# Nanobody swaps against a DUF4494 domain-containing protein

Target, a DUF4494 domain-containing protein: MDEKFFVAKLTFSLPDENTGKMKKVREEKLVKGYSVTDVEAKVTEKYQNFTQDWRITAVSESKIDEVFQ

Starting nanobody, numbered sequentially: QVQLQESGGGLVQPGGSLRLSCAASGLTFSTYNMGWFRQAPGKEREFVAMIRAIKDTTDYADSVKGRFTISRDNGKNTVYLQMDSLKPEDTAVYYCAARPFYIGGSLTPSRFDSWGQGTQVTVSS

Computed backbone of the complex, before any changes:
């Protein structure tokens, strides 16, 4: 298969556990896909019903070619 | 320079129907989530309906479920709102809105980047 590894960066707006004020939380996801656009669609589909505010801030191809388990 | 232009508003009797259209330009339409909001006099702008770029999945405000249907035509860069069984409480200015598919979460006006000028819908006997 021609799938490659990509890193998708996301930002979430989540309430602070102690104050209740909103804070920005950054996460990175390792995602297999065919292209930047393909990965954006996959990640969007995963989160599209998520009620907390989110956005994809970047998607880039990773040099990672193997994941050991 | 995203431009959204609504049309199809007007005066209609209770129980009647209208179809709103929103023509979009200055964007890659197929990659935007498209929505409708409305604002009645003295009230805040409120969410009505949204259709997503990914798989055309939809959301509706509870007050319009079963009566309103949102749809899109990517070939014409147009989103539609079919409004059936209209009630006086549906009277408002209806706004077309857009945001990129990779932005999600709340369905509040602040989460949408682009807006039309609005079209008036009046439901009166």
């Amino acid at each position: 298969m021609d799938e490659k590894f990509f890193v998708a960066k996301l930002t979430f707006s989540l309430p602070d556990e102690n104050t209740g004020k909103m804070k920005k939380v950054r996460e990175e996801k390792l995602v297999k896909g065919y292209s930047v656009t393909d990965v954006e669609a996959k990640v969007t589909e995963k989160y599209q019903n998520f009620t907390q505010d989110w956005r994809i801030t970047a998607v880039s191809e990773s040099k990672i070619d193997e994941v050991f388990q | 320079q995203v431009q959204l232009q609504e049309s199809g508003g007007g005066l209609v009797q209770p129980g009647g129907s209208l179809r709103l259209s929103c023509a979009a330009s200055g964007l890659t339409f197929s990659t935007y989530n498209m929505g409708w909001f409305r604002q009645a006099p003295g009230k805040e702008r409120e969410f009505v309906a949204m259709i997503r770029a990914i798989k055309d999945t939809t959301d509706y405000a509870d007050s319009v479920k079963g009566r309103f249907t949102i749809s899109r035509d990517n070939g014409k860069n147009t989103v539609y709102l079919q409004m059936d069984s209209l009630k006086p409480e549906d009277t408002a200015v209806y706004y077309c809105a857009a945001r990129p598919f990779y932005i999600g979460g709340s369905l509040t006006p602040s989460r949408f980047d682009s807006w039309g000028q609005g079209t008036q819908v009046t439901v009166s006997s």

All structures and binding outcomes here are computed, not measured.

## Step 1: p.Lys55Tyr + p.Ser106Ile

How do bulkier side chains in CDR2 and CDR3 fare against the template, the best design so far? Predicted affinity falls. Originally, Lys55 forms a salt bridge with target Glu45, and Ser106 hydrogen-bonds to target Asp53. The variant cannot be placed reliably, but tyrosine lacks lysine's charge and isoleucine lacks serine's hydroxyl.

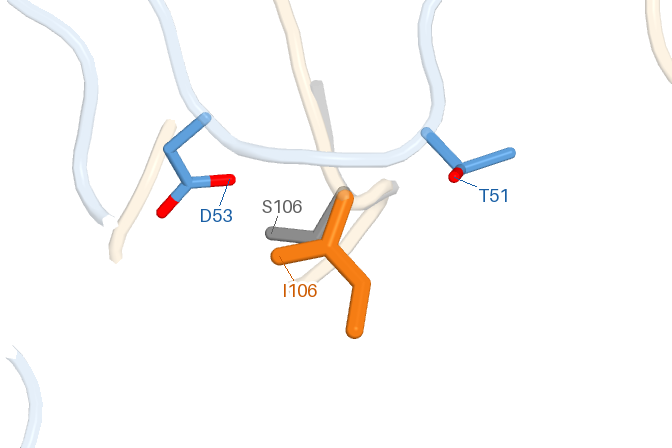
p.Ser106Ile near target Thr51 and Asp53, with the old side chain gray, the new orange and the target blue. Each close-up shows one of several predicted models, with close polar atoms joined by dashes; the text goes by what most predictions agree on, which may be fewer bonds.

## Step 2: p.Lys55Gly + p.Leu107Tyr + p.Thr108Ser

What if glycine takes position 55 alongside two CDR3 swaps? The variant comes out behind in the prediction, with an uncertain binding mode. Glycine cannot pair with target Glu45, while Leu107 and Thr108 have no lasting contacts to lose. No single swap can be blamed.

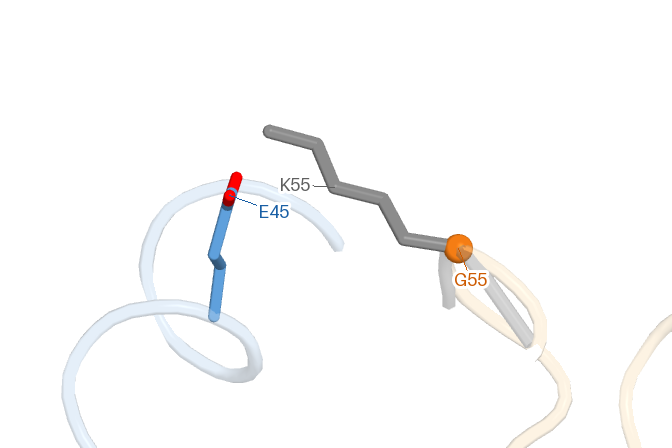
p.Lys55Gly overlaid on the template pose, near target Glu45.

## Step 3: p.Tyr102Asn + p.Ser110Glu

What do an amide and an acid do in CDR3? Predicted affinity rises, and both swaps enter the template. Like tyrosine, Asn102 rests against target Ile56 and bonds with it backbone to backbone. It adds a hydrogen bond to target Glu40, a carboxylate well suited to an amide donor. That may explain the gain, although Glu110, which makes no stable contact, could contribute.

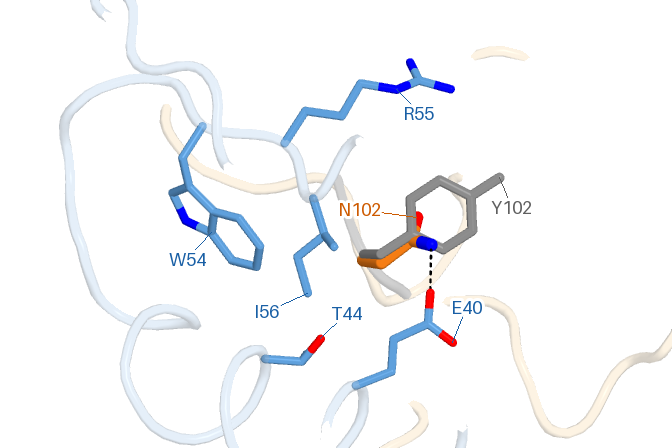
p.Tyr102Asn with target Glu40 and Ile56.

## Step 4: p.Lys55Gly + p.Phe101Tyr

How does Gly55 do with an added hydroxyl in CDR3? The pair is expected to help, and both swaps carry forward. The salt bridge to target Glu45 disappears, so it seems dispensable. Tyr101 lies against Glu40, Ala41 and Thr44 on the target's helix, just as phenylalanine does. The contacts leave the gain unexplained.

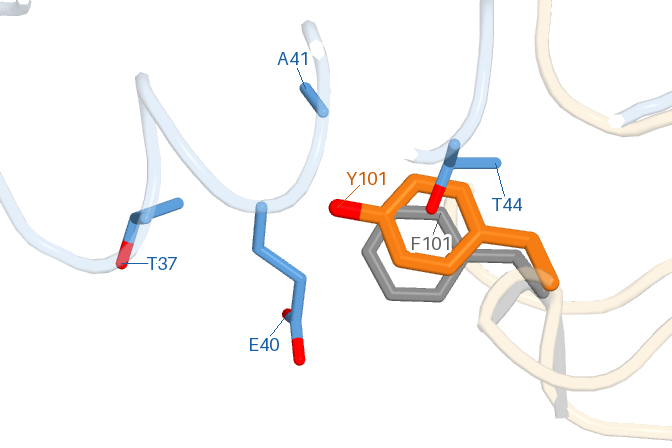
p.Phe101Tyr with target Glu40, Ala41 and Thr44.

## Step 5: p.Gly104Ala + p.Ser106Thr

What do two extra methyl groups do in CDR3? Predicted affinity is much lower, and no dependable pose emerges. In the template, Gly104 pairs its backbone with target Trp54, and Ser106 bonds to target Asp53. Threonine keeps the hydroxyl, so crowding or altered backbone geometry is a plausible cause.

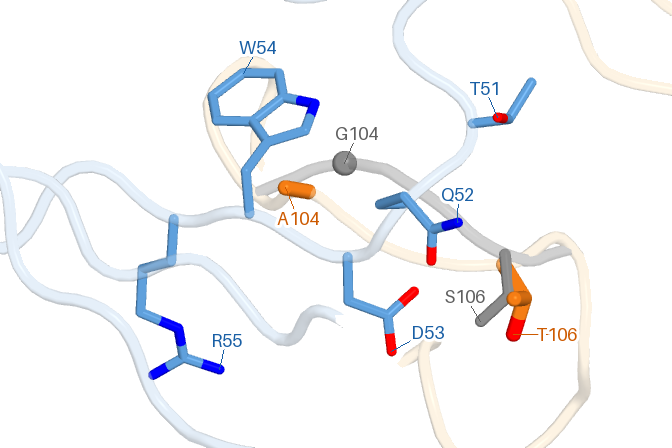
p.Gly104Ala + p.Ser106Thr overlaid on the template pose, near target Asp53 and Trp54.

## Step 6: p.Thr28Ile + p.Thr31Arg + p.Asn102Tyr

What if tyrosine returns with two CDR1 swaps? The design is far inferior by the score, and its placement is unreliable. Neither threonine holds a steady target contact in the template. The swap at 102 removes the amide that bonds to target Glu40, which may contribute.

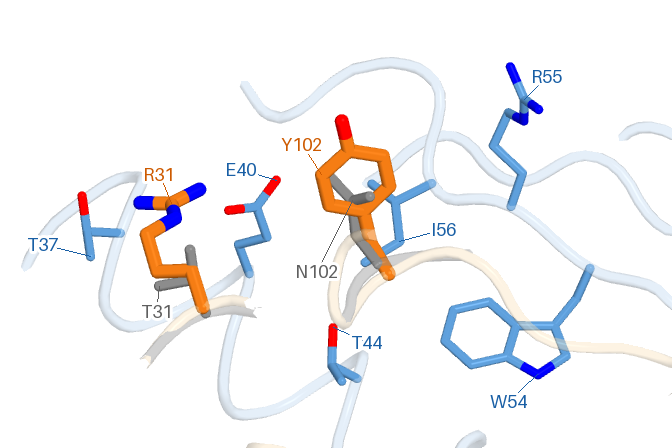
p.Asn102Tyr and p.Thr31Arg overlaid on the template pose, near target Thr37, Glu40 and Ile56.

## Step 7: p.Thr57Ser + p.Asn102Tyr

How does Tyr102 fare with a CDR2 swap instead? Predicted affinity falls sharply, leaving the pose in doubt. The template's Thr57 only grazes target Gln48 and Asn49, so suspicion falls more on losing Asn102, though neither swap is isolated.

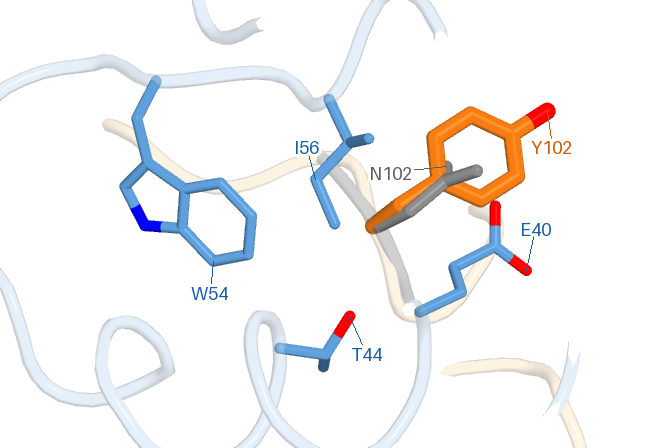
p.Asn102Tyr overlaid on the template pose, near target Glu40 and Ile56.

## Step 8: p.Thr31Arg + p.Asn102Tyr

What happens to step 6 without its isoleucine? This pair is expected to hurt badly, again without a trustworthy pose. The loss therefore does not require Ile28. Asn102, with its bond to target Glu40, appears useful in this template.

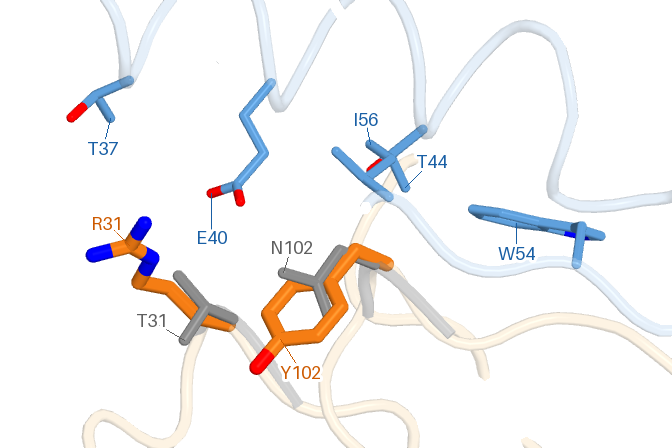
p.Asn102Tyr + p.Thr31Arg overlaid on the template pose, near target Thr37, Glu40 and Ile56.

## Step 9: p.Ile54Val + p.Pro100Ala

How do smaller nonpolar residues perform in CDR2 and CDR3? They come out far behind in the prediction. Ile54 covers target Ala41, Thr44 and Glu45, whereas the shorter valine misses Ala41. Position 100 holds no steady contact either way, but proline may brace CDR3. Tyr101 gains a hydrogen bond to target Glu40, apparently too little to compensate.

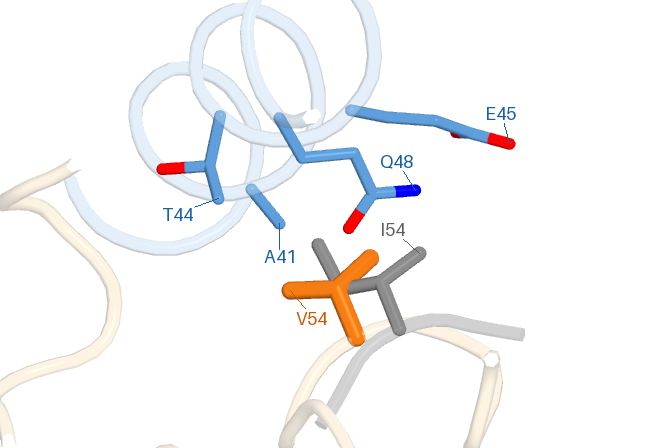
p.Ile54Val with target Ala41, Thr44 and Glu45.

## Step 10: p.Asn102Gln + p.Gly104Ala + p.Arg111Lys

What do three conservative CDR3 swaps do together? Predicted affinity is far lower, and the binding mode is unresolved. The template's Arg111 forms a salt bridge with target Asp53 and bonds to the backbone of target Trp54, despite sitting near the target's like-charged Arg55. Lysine may struggle to do both jobs. Glutamine could also misplace the amide facing target Glu40, and alanine could crowd the strand.

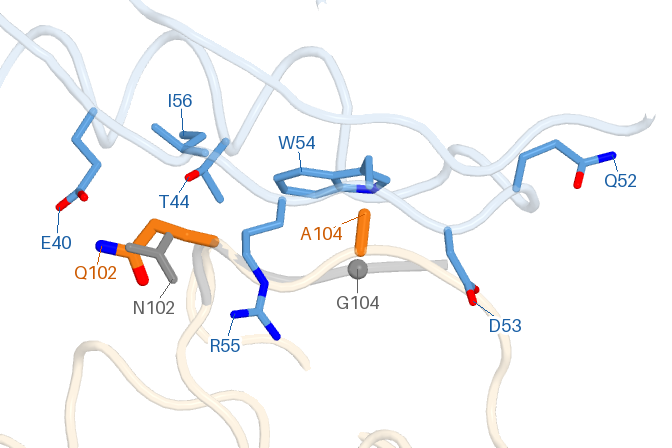
p.Asn102Gln and p.Gly104Ala overlaid on the template pose, near target Glu40, Trp54 and Ile56.

## Step 11: p.Ile103Val + p.Gly104Ser

What if one CDR3 residue shrinks while its neighbor grows? The result is markedly inferior by the score and has no reliable pose. Ile103 lies against target Arg55, where valine would offer less surface. Every variant replacing Gly104 has now lost heavily, suggesting that pairing with target Trp54 leaves little room, though other swaps always accompany it.

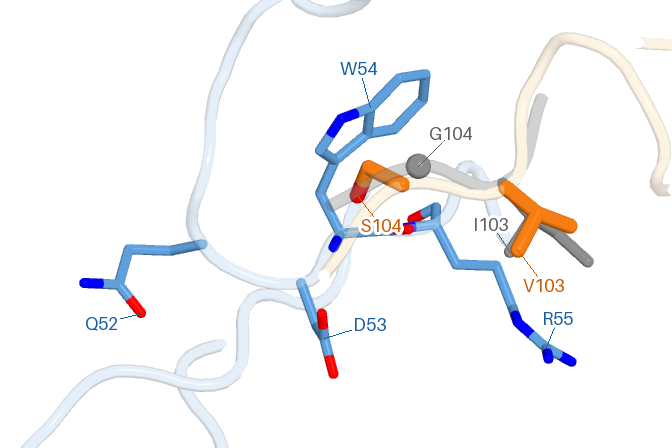
p.Gly104Ser + p.Ile103Val overlaid on the template pose, near target Trp54 and Arg55.

## Step 12: p.Asp56Gly + p.Tyr101Phe + p.Asn102Tyr

How does the original aromatic pair fare with another CDR2 glycine? Predicted affinity is lower. Phe101 keeps target Glu40 and Thr44 but loses Ala41. Tyr102 holds target Ile56 but not Glu40, and position 56 of the nanobody makes no steady contact either way. Reduced helix contact may outweigh any relief from Arg111 no longer being close to target Arg55.

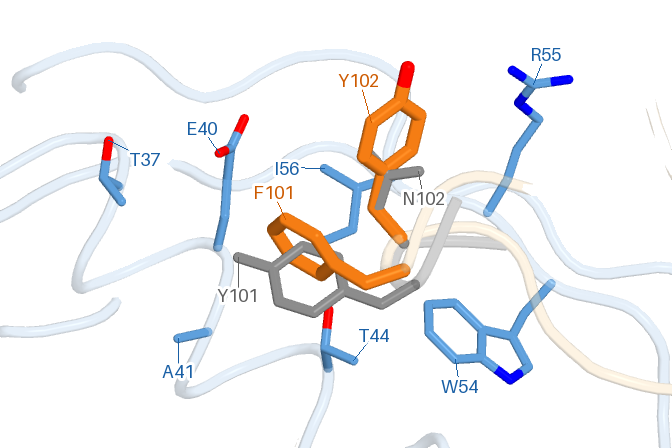
p.Asn102Tyr and p.Tyr101Phe with target Glu40, Ala41, Thr44 and Ile56.

## Step 13: p.Tyr101Lys + p.Ile103Val

What do a positive charge and a shorter branch do in CDR3? They are expected to hurt substantially, and the placement is uncertain. Lysine might pair with target Glu40, but it lacks the flat ring that also covers Ala41 and Thr44. Valine may weaken packing on target Arg55.

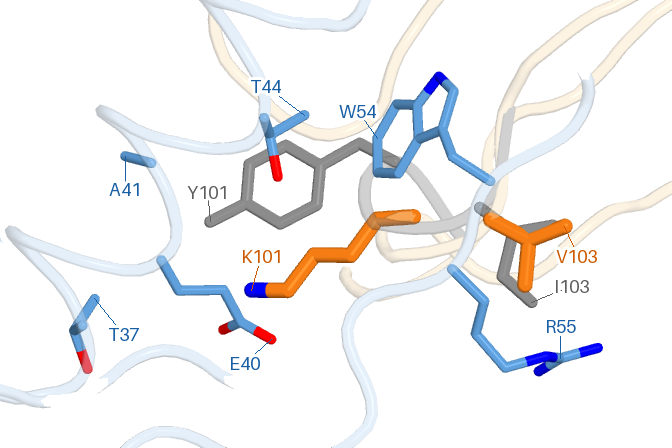
p.Tyr101Lys + p.Ile103Val overlaid on the template pose, near target Glu40, Ala41, Thr44 and Arg55.

## Step 14: p.Ile54Ser + p.Ser106Arg

What about a small polar residue in CDR2 and a long cation in CDR3? Predicted affinity falls steeply, with no convincing pose. Serine offers little of Ile54's nonpolar surface to the target's helix. Arginine complements target Asp53 in charge but may be too long for Ser106's place.

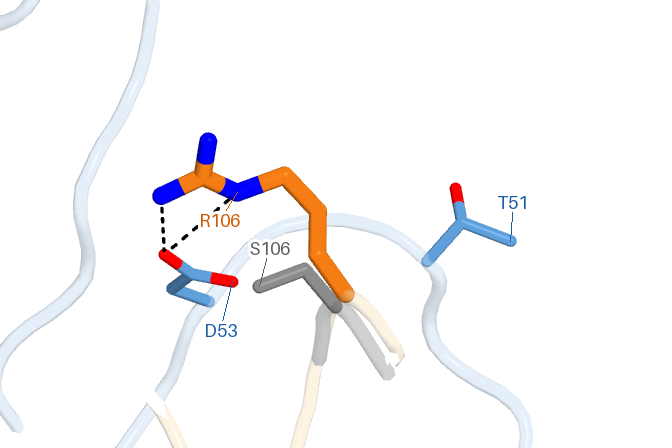
p.Ser106Arg overlaid on the template pose, near target Thr51 and Asp53.

## Step 15: p.Thr31Arg + p.Asn102Tyr + p.Leu107Tyr

What does Tyr107 do to the pair from step 8? The trio comes out ahead of the template in the prediction, and all three swaps are kept. Arg31 brushes target Thr37. Tyr102 gives up the hydrogen bond to target Glu40 but packs against Glu40 and Ile56, retaining the backbone pairing. Arg111 is no longer close to target Arg55.

Only Tyr107 separates this design from step 8, so it makes the difference in this background. It has no stable target contact and might act by supporting CDR3's shape. Step 2 shows that it does not guarantee a gain.

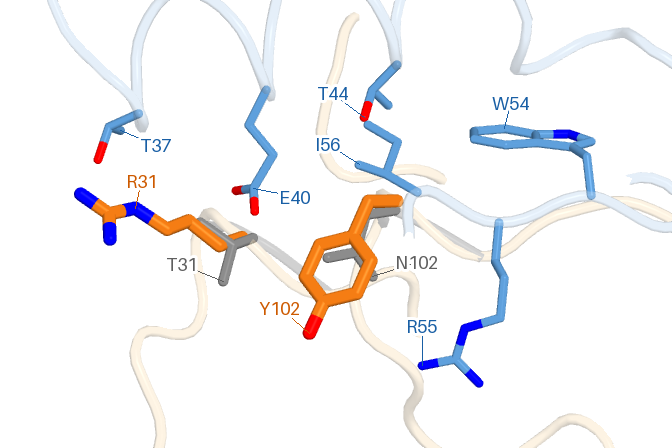
p.Asn102Tyr and p.Thr31Arg with target Thr37, Glu40 and Ile56.

## Step 16: p.Arg31Thr + p.Gly55Arg + p.Thr108Gly

What if arginine moves from CDR1 to CDR2 while CDR3 gains a glycine? Predicted affinity is much lower. Arg55 of the nanobody forms a salt bridge with target Glu45, while Thr31 loses the light touch on target Thr37. Position 108 has no lasting contact before or after. These contacts hardly explain so large a loss.

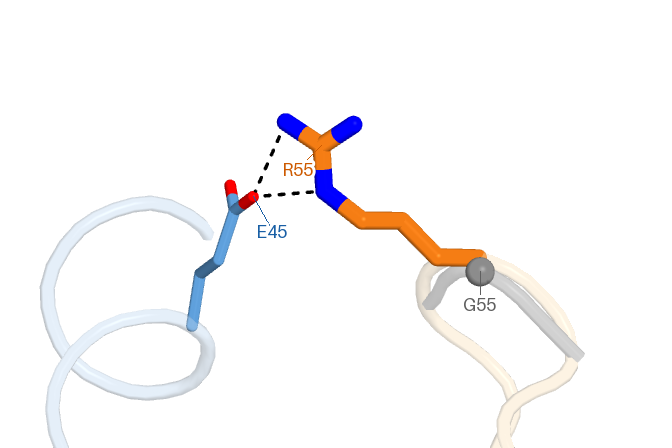
p.Gly55Arg with target Glu45.

## Step 17: p.Arg31Thr + p.Gly55Arg

How does that move fare with Thr108 retained? It is far inferior to the template by the score, so the loss does not require Gly108. Again the bridge to target Glu45 forms and the contact with target Thr37 disappears. An exposed salt bridge may repay little of its cost in lost water and flexibility, but Arg31's removal could equally be responsible.

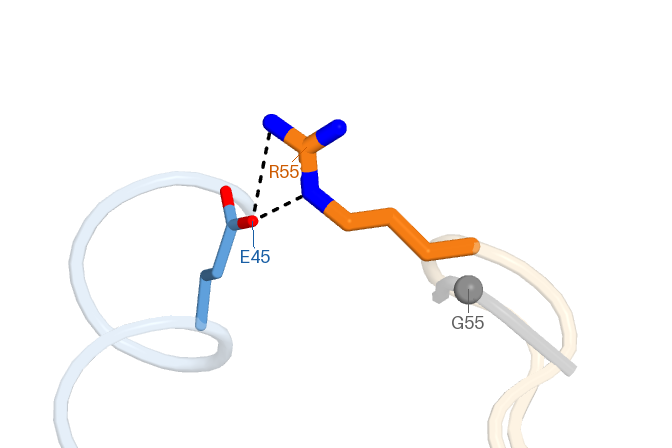
p.Gly55Arg beside target Glu45.

## The resulting design

The best design comes from step 15, with much higher predicted affinity than the start and a confidently modelled interface. It carries p.Thr31Arg + p.Lys55Gly + p.Phe101Tyr + p.Leu107Tyr + p.Ser110Glu, with position 102 back at tyrosine.

Final nanobody: QVQLQESGGGLVQPGGSLRLSCAASGLTFSRYNMGWFRQAPGKEREFVAMIRAIGDTTDYADSVKGRFTISRDNGKNTVYLQMDSLKPEDTAVYYCAARPYYIGGSYTPERFDSWGQGTQVTVSS

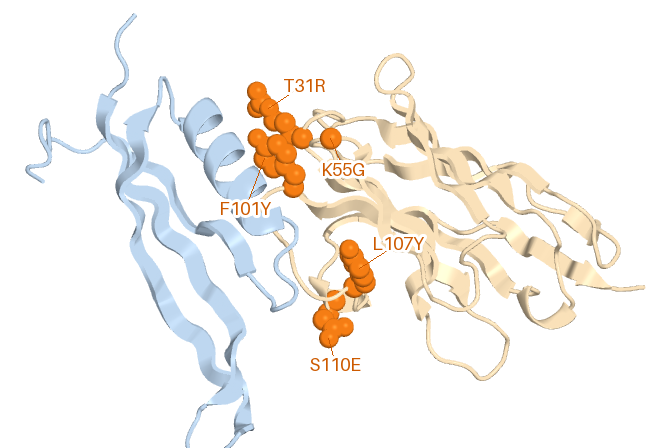
The whole final complex, target pale blue and nanobody pale orange, with side chains differing from the start as orange spheres.

## What this target wants

The predictions favor a binder that pairs with the target's strand while covering its helix. Along the strand, the nanobody's Tyr102 and Gly104 make backbone bonds to target Ile56 and Trp54, and Ile103 packs against target Arg55. Target Asp53 suits a small hydrogen-bond donor, Ser106, together with the charge of Arg111.

On the helix, the models favor an aromatic Tyr101 over target Glu40, Ala41 and Thr44, and a full-sized hydrophobic Ile54 against target Thr44, Glu45 and Gln48. Arg52, never varied, bonds to the backbone of target Gln48. Position 102 depends on context: asparagine can bond to target Glu40, while the best design uses tyrosine alongside Arg31 and Tyr107.

Although swaps were tried in groups, the predictions argue against enlarging nanobody positions 104 or 106, shortening 54 or 103, replacing the ring at 101, or adding a positive charge at 55 merely to pair with target Glu45.